Interviewer: The target is a response regulator receiver domain-containing protein from Actinomycetes. The starting design is a 94-residue minibinder. How does it sit?
Target sequence: MATVLIVEDDPLIASFIQKALVRRGHDVEWVQTGKAALDRIDKTGVDLQLLDLGLPDIDGLDVLRQLKERGDQTPVIVITSRSDPVDRSKAESFGVKAYLTKPFPLADLFALVDAAL
Starting binder sequence: SRNRRILLRPVIPLLEYLRRRAEEEESESASEEISEEMEDEIEVFVDFVIDNIDRDPEAVIEFVKMFVKQAIKRHPREALRFLSDLIRRLRRLL

The two are predicted to dock like this:
Amino acid sequence: MATVLIVEDDPLIASFIQKALVRRGHDVEWVQTGKAALDRIDKTGVDLQLLDLGLPDIDGLDVLRQLKERGDQTPVIVITSRSDPVDRSKAESFGVKAYLTKPFPLADLFALVDAAL
Amino acid sequence: SRNRRILLRPVIPLLEYLRRRAEEEESESASEEISEEMEDEIEVFVDFVIDNIDRDPEAVIEFVKMFVKQAIKRHPREALRFLSDLIRRLRRLL
Repeated sequence: MATVLIVEDDPLIASFIQKALVRRGHDVEWVQTGKAALDRIDKTGVDLQLLDLGLPDIDGLDVLRQLKERGDQTPVIVITSRSDPVDRSKAESFGVKAYLTKPFPLADLFALVDAAL
Repeated sequence: SRNRRILLRPVIPLLEYLRRRAEEEESESASEEISEEMEDEIEVFVDFVIDNIDRDPEAVIEFVKMFVKQAIKRHPREALRFLSDLIRRLRRLL
């Protein structure tokens, strides 16, 4: 069992992902902004972060950059509508575990979460 | 609830339309068994629709459309199996 942090500003998408992961037996927390994600990660106890790049306050790529600058080792899976190869390449350069574009089958989400834990 | 049933009624014709569009592209019947993993996925989707349709029915309908259209585009045979079971389960709730 793991604590998964969802970083997503759309409450319907967050609700969908949360229901899926809770059904798989994970503890799930949800924040809606990049700053809230950084604050939550600083308090430790998060085993996996599911990160949207399109956040209302800062770009999710900037969240990844700041986590790398802090030396944070929390695994990250990017889940986003942004399909530009440049965004994927930048996320990969920060060492994310996977890059999943919305919308996605839940089987793909489950496989990636299992592999990252 | 009775309000939830009313709000869910337009969802089934939408899903049937999307299934028919996918059947035209696939040209094969989608009468295969559903795996346990797919069954869990369907349950999550059903719960999501039920829990959110009252609060924001238009947003839920748009989420359903976008999710299903991309599933059809990515893997139409899996999407057909998913849609067939989803429609069946939603009809039981009505």

Designer: Everything here, structures and outcomes alike, comes from computation; no assay has measured whether any of these designs binds. In the model, the binder lays its helices 2 and 3 against the target's helical stretch from Pro11 to Arg24, the loop at Pro103 to Pro105, and the helix that follows, from Leu106 to Phe110.

The middle is greasy. Binder Phe45, Phe48, Phe63 and Phe67 all press on target Phe16, while binder Val44 lies among target Lys19, Ala20, Arg23 and Leu106. Charge and polarity frame this patch: binder Asp40 pairs with target Arg23, binder Asp51 pairs with target Lys19, and binder Asn52 hydrogen-bonds to target Ser15. On helix 3, binder Gln70 and Arg74 reach the loop at Pro103 and Pro105. This design is the first reference.

Interviewer: Take F48L/F67M first. Both positions touch target Phe16. What happens?

Designer: The variant underperforms the reference in silico, so the reference stays. Phe48 rests on target Leu12 and Phe16, and Phe67 on Phe16. With Leu48 and Met67, the model no longer settles on a reliable placement. Losing two aromatic rings beside Phe16 may weaken the packing, but the pair can't say which loss matters.

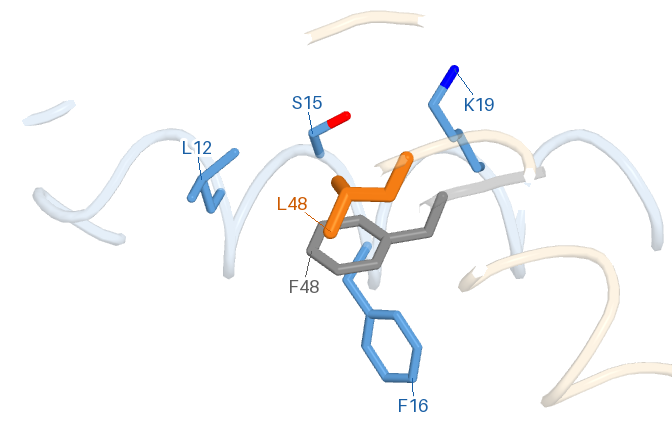
Close-up of F48L, with the old side chain in gray, the new one in orange, and target Leu12, Ser15, Phe16 and Lys19 in blue. The close-ups each come from a single predicted structure, whose polar contacts are dashed; a bond that most other predictions lack is treated as absent in the text.

Interviewer: Now F67Q alone, a polar side chain in place of an aromatic one.

Designer: Predicted binding is greatly improved, and F67Q is carried forward into the new reference. Phe67 packs on target Phe16; Gln67 instead hydrogen-bonds to the backbone of target Phe104. Binder Asp40 also gains packing on target Arg23. The likely benefit is a neutral polar group that can satisfy the loop's backbone.

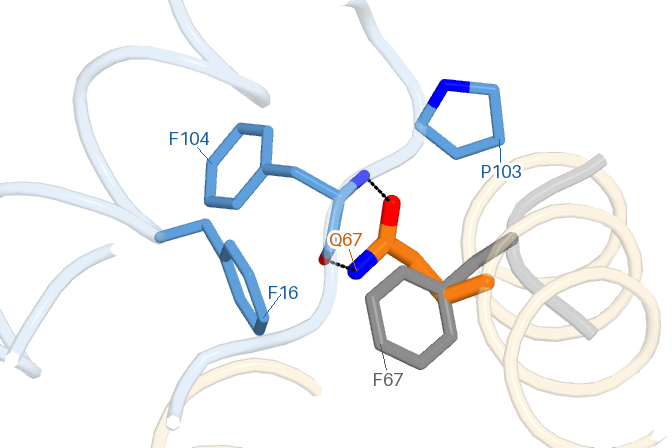
Close-up of F67Q beside target Phe16, Pro103 and Phe104.

Interviewer: Next is E41D/R55A. One mutation shortens an acid, the other removes a long basic side chain.

Designer: This variant is expected to reduce affinity strongly, and the reference holds. In the reference, Glu41 packs on target Leu106 and hydrogen-bonds to the backbone of target Ala107. Asp41 keeps the packing and forms a salt bridge with target Arg24, but loses that hydrogen bond. Arg55, which only grazes target Pro11 and Leu12, becomes an alanine with no lasting contact. Binder Met66 gains packing on target Pro103. Aspartate's shorter reach may explain the lost hydrogen bond; how the two mutations share the damage is unresolved.

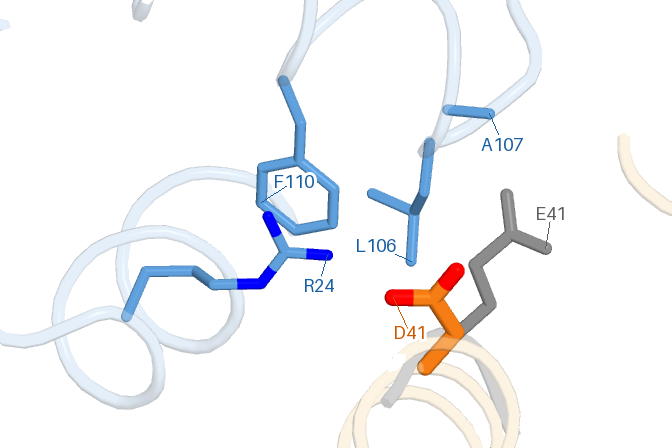
Close-up of E41D with target Arg24, Leu106, Ala107 and Phe110.

Interviewer: What about F48R/Q67R, which puts arginine at both positions?

Designer: It underperforms the reference by a wide margin in silico and is dropped. Phe48 packs on target Leu12, Ser15 and Phe16, and Gln67 holds the backbone of target Phe104. With two arginines, no dependable arrangement emerges. Placing positive charge against a largely nonpolar patch is a plausible cause, though the two positions can't be separated here.

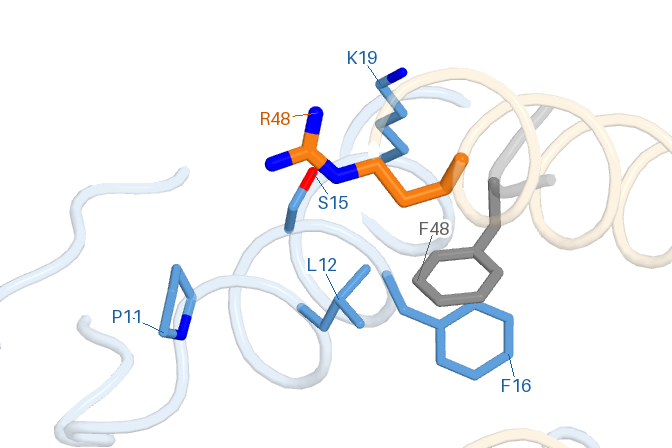
Close-up of F48R with target Pro11, Leu12, Ser15, Phe16 and Lys19.

Interviewer: E41D returns, this time as E41D/A59L. Ala59 is on helix 3.

Designer: Predicted binding is heavily reduced, and the reference is unchanged. Ala59 makes only light contact with target Leu12, while Glu41 has its packing on Leu106 and its hydrogen bond to the backbone of Ala107. The model loses confidence in the placement once both change. Leucine's extra bulk at position 59 may not fit, but this pair alone can't prove it.

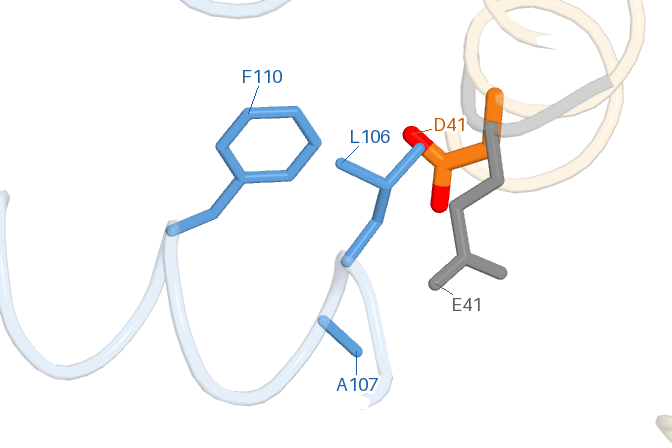
Close-up of E41D from the E41D/A59L variant, with target Leu106, Ala107 and Phe110.

Interviewer: And E41D by itself?

Designer: It underperforms the reference in silico, though less severely than either pair containing it, and isn't kept. Asp41 still packs on target Leu106 but gives up the hydrogen bond to the backbone of Ala107. The acid is the same and the side chain is shorter, so reach is the likely issue.

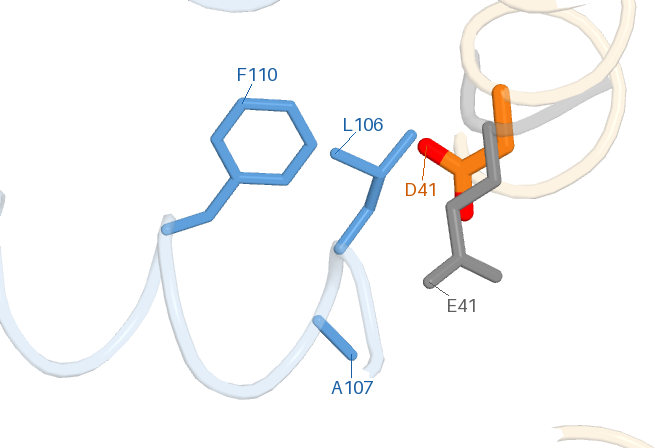
Close-up of E41D as a single mutation, with target Leu106, Ala107 and Phe110.

Interviewer: D40W swaps a small acid for a large aromatic side chain next to target Arg23. How does it fare?

Designer: Predicted binding is reduced, so Asp40 remains. Asp40 both packs on Arg23 and forms a salt bridge with it. Trp40 packs on target Arg23 and Arg24 but has no charge to pair with either. Binder Glu43 and Asp47 pick up salt bridges with Arg23, yet the variant still falls short. The contacts suggest that a direct acid at position 40 is worth more than added surface.

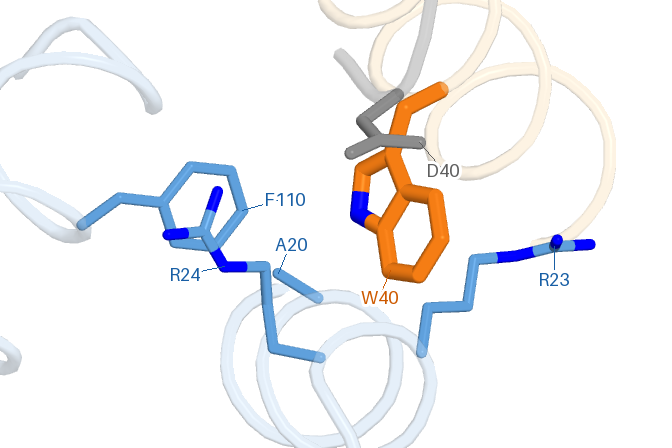
Close-up of D40W with target Ala20, Arg23, Arg24 and Phe110.

Interviewer: The next variant is E43D/V44F, a shorter acid beside a larger hydrophobic residue.

Designer: It is expected to reduce affinity sharply, and neither mutation is retained. Glu43 packs on target Arg23, and Val44 touches target Phe16, Lys19, Ala20, Arg23 and Leu106. After the change the model can't place the partners with confidence. Phenylalanine may be too bulky for a spot that valine fills, but E43D could contribute too.

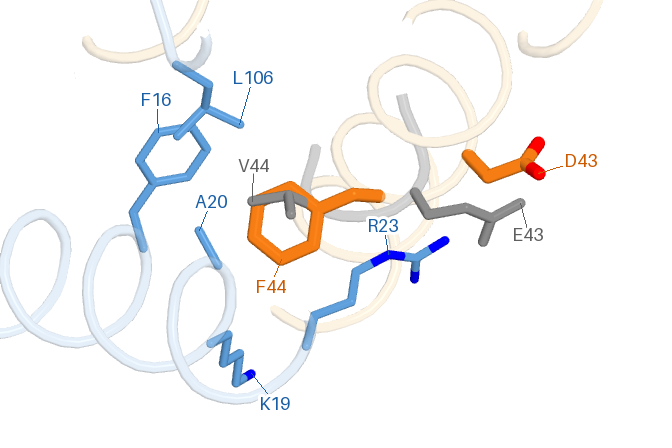
Close-up of V44F and E43D with target Phe16, Lys19, Ala20, Arg23 and Leu106.

Interviewer: Consider N52L/F63I, with one mutation on each of the two binding helices.

Designer: Predicted binding drops by a large amount, and the reference stands. Asn52 packs on target Leu12 and hydrogen-bonds to target Ser15; Phe63 packs on target Phe16. No trustworthy placement survives the double change. Leucine's side chain can't make a hydrogen bond, and isoleucine lacks an aromatic ring, so either loss could matter.

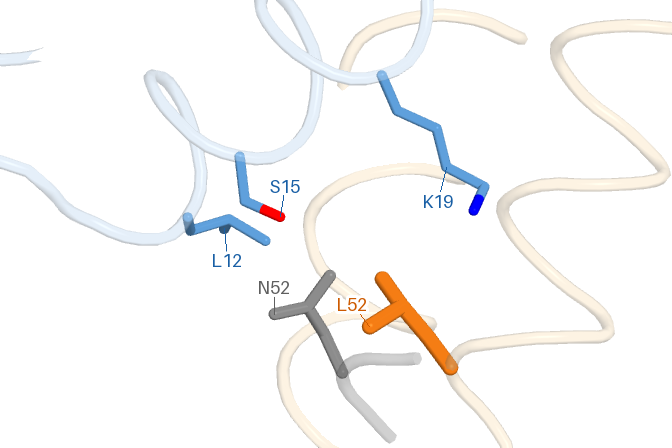
Close-up of N52L with target Leu12, Ser15 and Lys19.

Interviewer: Back to position 67, now with Q67K.

Designer: The variant underperforms badly in silico, leaving Gln67 in place. Gln67's hydrogen bond to the backbone of target Phe104 has no confident replacement, because the modelled complex itself becomes uncertain. Lysine is long and polar like glutamine but carries a positive charge, which probably suits this spot poorly.

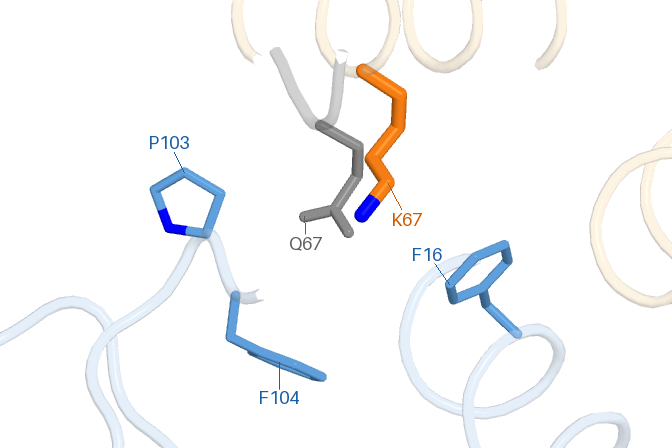
Close-up of Q67K with target Phe16, Pro103 and Phe104.

Interviewer: Q67N/R74K is gentler on paper: a shorter amide, and one basic residue for another.

Designer: Predicted binding is reduced, and both original residues stay. Asn67 only brushes target Phe16, Pro103 and Phe104, without glutamine's hydrogen bond. Lys74 still packs on target Pro105 but loses Arg74's salt bridge with target Asp108. Elsewhere, binder Phe48 loses contact with target Ser15, and binder Val60 with Leu12. Asparagine's shorter side chain may fail to reach the loop, but the R74K share is unknown.

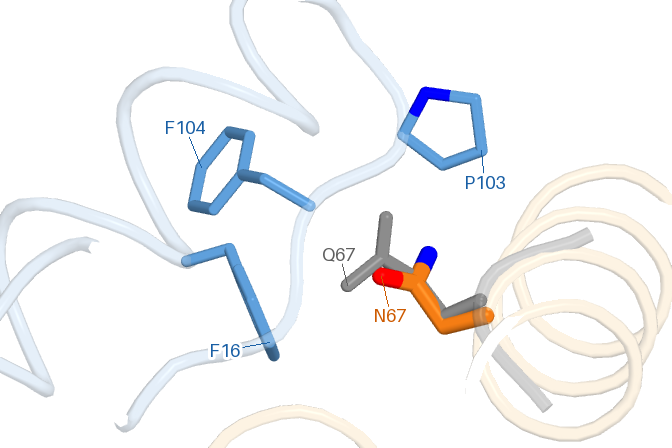
Close-up of Q67N with target Phe16, Pro103 and Phe104.

Interviewer: What does E41D/E43P do? Here a proline enters helix 2.

Designer: It is expected to reduce affinity strongly, so the reference carries on. Asp41 keeps target Leu106 but not the hydrogen bond to the Ala107 backbone, and Pro43 still packs on target Arg23. The wider loss is nearby: binder Asp40 drops both its packing and its salt bridge with Arg23, and binder Val44 also leaves Arg23. E41D alone costs less, which points to added harm from E43P; proline commonly disrupts helices.

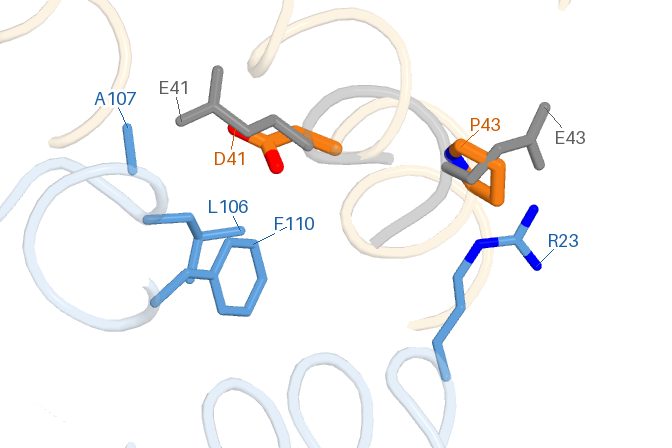
Close-up of E41D and E43P with target Arg23, Leu106, Ala107 and Phe110.

Interviewer: F48Y keeps the aromatic ring and adds a hydroxyl. What is the result?

Designer: Predicted binding is greatly reduced, and Phe48 stays. Phe48 lies on target Leu12, Ser15 and Phe16; with Tyr48, the model finds no placement it can trust. The ring is retained, so the added polar hydroxyl is the likely problem in a mostly nonpolar setting.

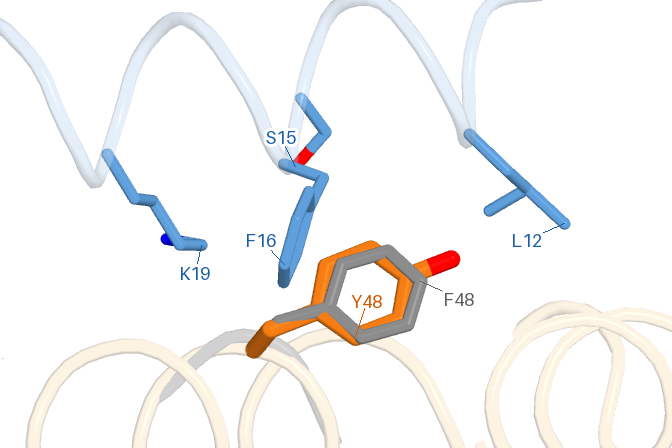
Close-up of F48Y with target Leu12, Ser15, Phe16 and Lys19.

Interviewer: D51Q/N52S alters two neighbouring polar residues on helix 2.

Designer: It falls far behind the reference in silico and is set aside. Asp51 forms a salt bridge with target Lys19, and Asn52 packs on target Leu12 while hydrogen-bonding to Ser15. Neither set of contacts can be read reliably after the change. Glutamine has no charge to offer Lys19 and serine is shorter than asparagine, but the blame can't be divided.

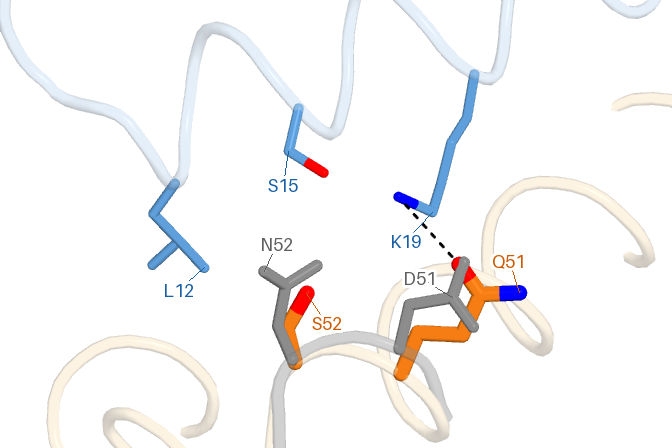
Close-up of N52S and D51Q with target Leu12, Ser15 and Lys19.

Interviewer: Position 67 again: Q67E, nearly the same shape but acidic.

Designer: Predicted binding falls sharply, and Gln67 is retained. Glu67 merely skims target Pro103 and Phe104, and the hydrogen bond to the Phe104 backbone is gone. Since size barely changes, the negative charge is the likely culprit.

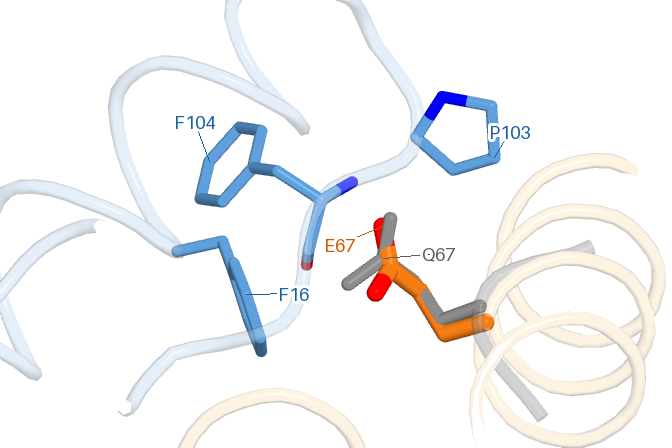
Close-up of Q67E with target Phe16, Pro103 and Phe104.

Interviewer: R55S tests the edge of helix 2 without any partner mutation.

Designer: The variant underperforms in silico, and Arg55 stays. Arg55's light touch on target Pro11 and Leu12 disappears with serine, and binder Val44 loses its packing on target Arg23. Serine is much shorter, which may account for the local loss; the contacts don't explain the more distant one.

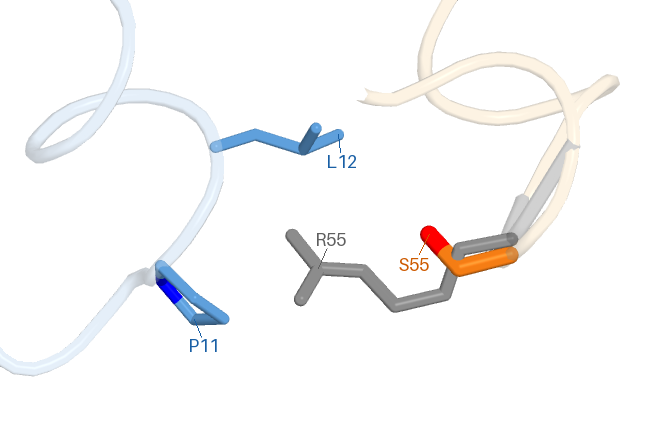
Close-up of R55S with target Pro11 and Leu12.

Interviewer: E37T replaces an acid near target Arg24 with a small, uncharged residue. Does that matter?

Designer: It outperforms the reference in silico, and E37T joins F67Q in the new reference. Glu37 hardly meets Arg24, whereas Thr37 packs on target Ala107 and Phe110. Binder Asp40 also gains packing on Phe110. A small side chain with a methyl group probably suits these nonpolar neighbours better than a charged one.

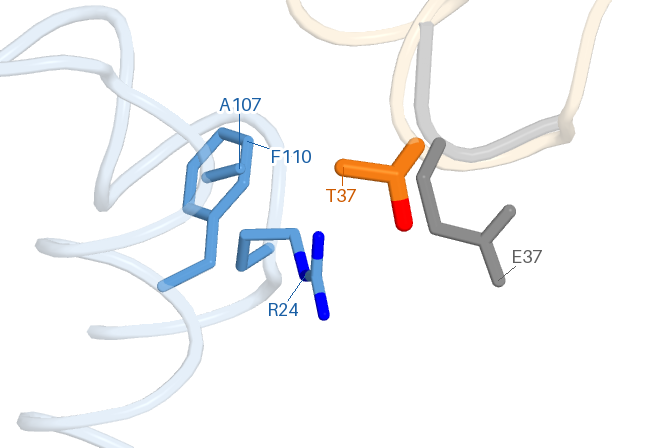
Close-up of E37T with target Arg24, Ala107 and Phe110.

Interviewer: Now F45L/Q70V, which trims an aromatic residue on helix 2 and makes helix 3 more hydrophobic.

Designer: The pair is expected to enhance affinity substantially, and both mutations enter the reference. Leu45 keeps target Phe16 but leaves Leu106. Val70 extends Gln70's packing on target Pro103 to Phe104 and Pro105 as well. Binder Glu41 shifts its hydrogen bond from the backbone of Ala107 to that of Leu106, and binder Val44 loses Arg23. Valine's hydrophobic character fits this loop, but no variant separates its effect from F45L's.

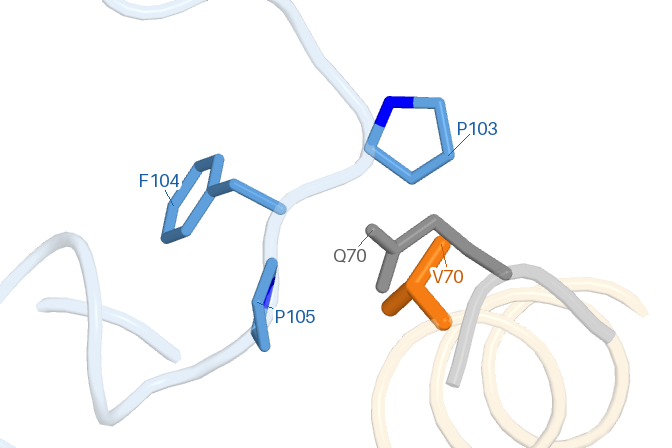
Close-up of Q70V with target Pro103, Phe104 and Pro105.

Interviewer: V44Y puts a larger aromatic residue at the middle of helix 2. What follows?

Designer: Predicted binding is strongly reduced, so Val44 remains. Tyr44 gains target Arg23 and Phe110, keeps Phe16, Ala20 and Leu106, and loses Lys19. Meanwhile, binder Asp40 loses its packing on Arg23 and its salt bridges with Arg23 and Arg24. A new salt bridge from binder Asp47 to Arg23 doesn't make up for it. Tyrosine's bulk probably disturbs this charged cluster.

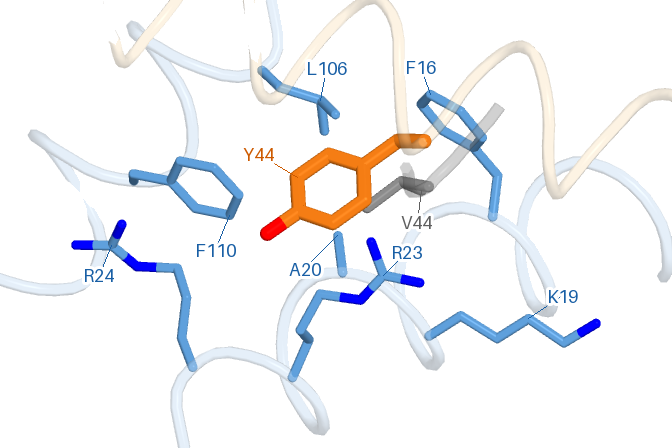
Close-up of V44Y with target Phe16, Lys19, Ala20, Arg23, Arg24, Leu106 and Phe110.

Interviewer: Which design finishes as the overall best?

Designer: The reference carrying E37T/F45L/F67Q/Q70V does. It is predicted to be far better than the starting design, with a confidently modelled interface.
Final binder sequence: SRNRRILLRPVIPLLEYLRRRAEEEESESASEEISETMEDEIEVLVDFVIDNIDRDPEAVIEFVKMQVKVAIKRHPREALRFLSDLIRRLRRLL

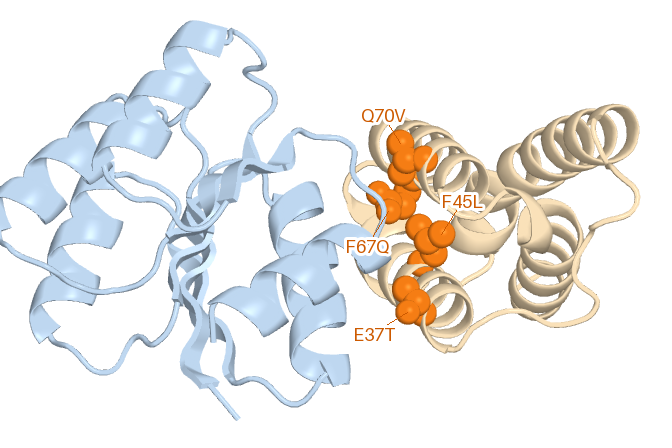
The whole final complex, with the target in pale blue, the binder in pale orange, and the side chains that differ from the start as orange spheres.

Interviewer: So what does this target want from a binder?

Designer: The predictions favor a hydrophobic centre around target Leu12 and Phe16, with each side chain matched to its place. Position 48 favors phenylalanine: tyrosine alone is costly, and leucine and arginine also fail, though only in pairs. Position 44 favors compact valine over tyrosine, and probably over phenylalanine, which is tested only alongside E43D.

Around that centre, the target's basic residues call for acids. Asp40 serves Arg23 and Arg24, and tryptophan is a poor substitute. Asp51 pairs with Lys19 and Asn52 bonds to Ser15; changes there do badly, but always in company. Glu41 is preferred over aspartate, which loses a backbone hydrogen bond. A proline at position 43 is best avoided.

By the loop, position 67 favors glutamine, which is neutral and long enough to hold the Phe104 backbone. Lysine and glutamate are clearly worse on their own; arginine, asparagine and methionine also lose, but with partner mutations. Val70 adds hydrophobic cover over Pro103 to Pro105, and Leu45 suffices against Phe16, though their gain is shared. Arg74 pairs with Asp108, and its own worth is untested.

At the edges, a small uncharged threonine at position 37 suits Ala107 and Phe110, while Arg55 seems worth keeping despite its faint contacts. The broader lesson is that more contact isn't automatically better: D40W and V44Y both gain new contacts, yet both disturb the charge pairing around Arg23 and are predicted to bind less well.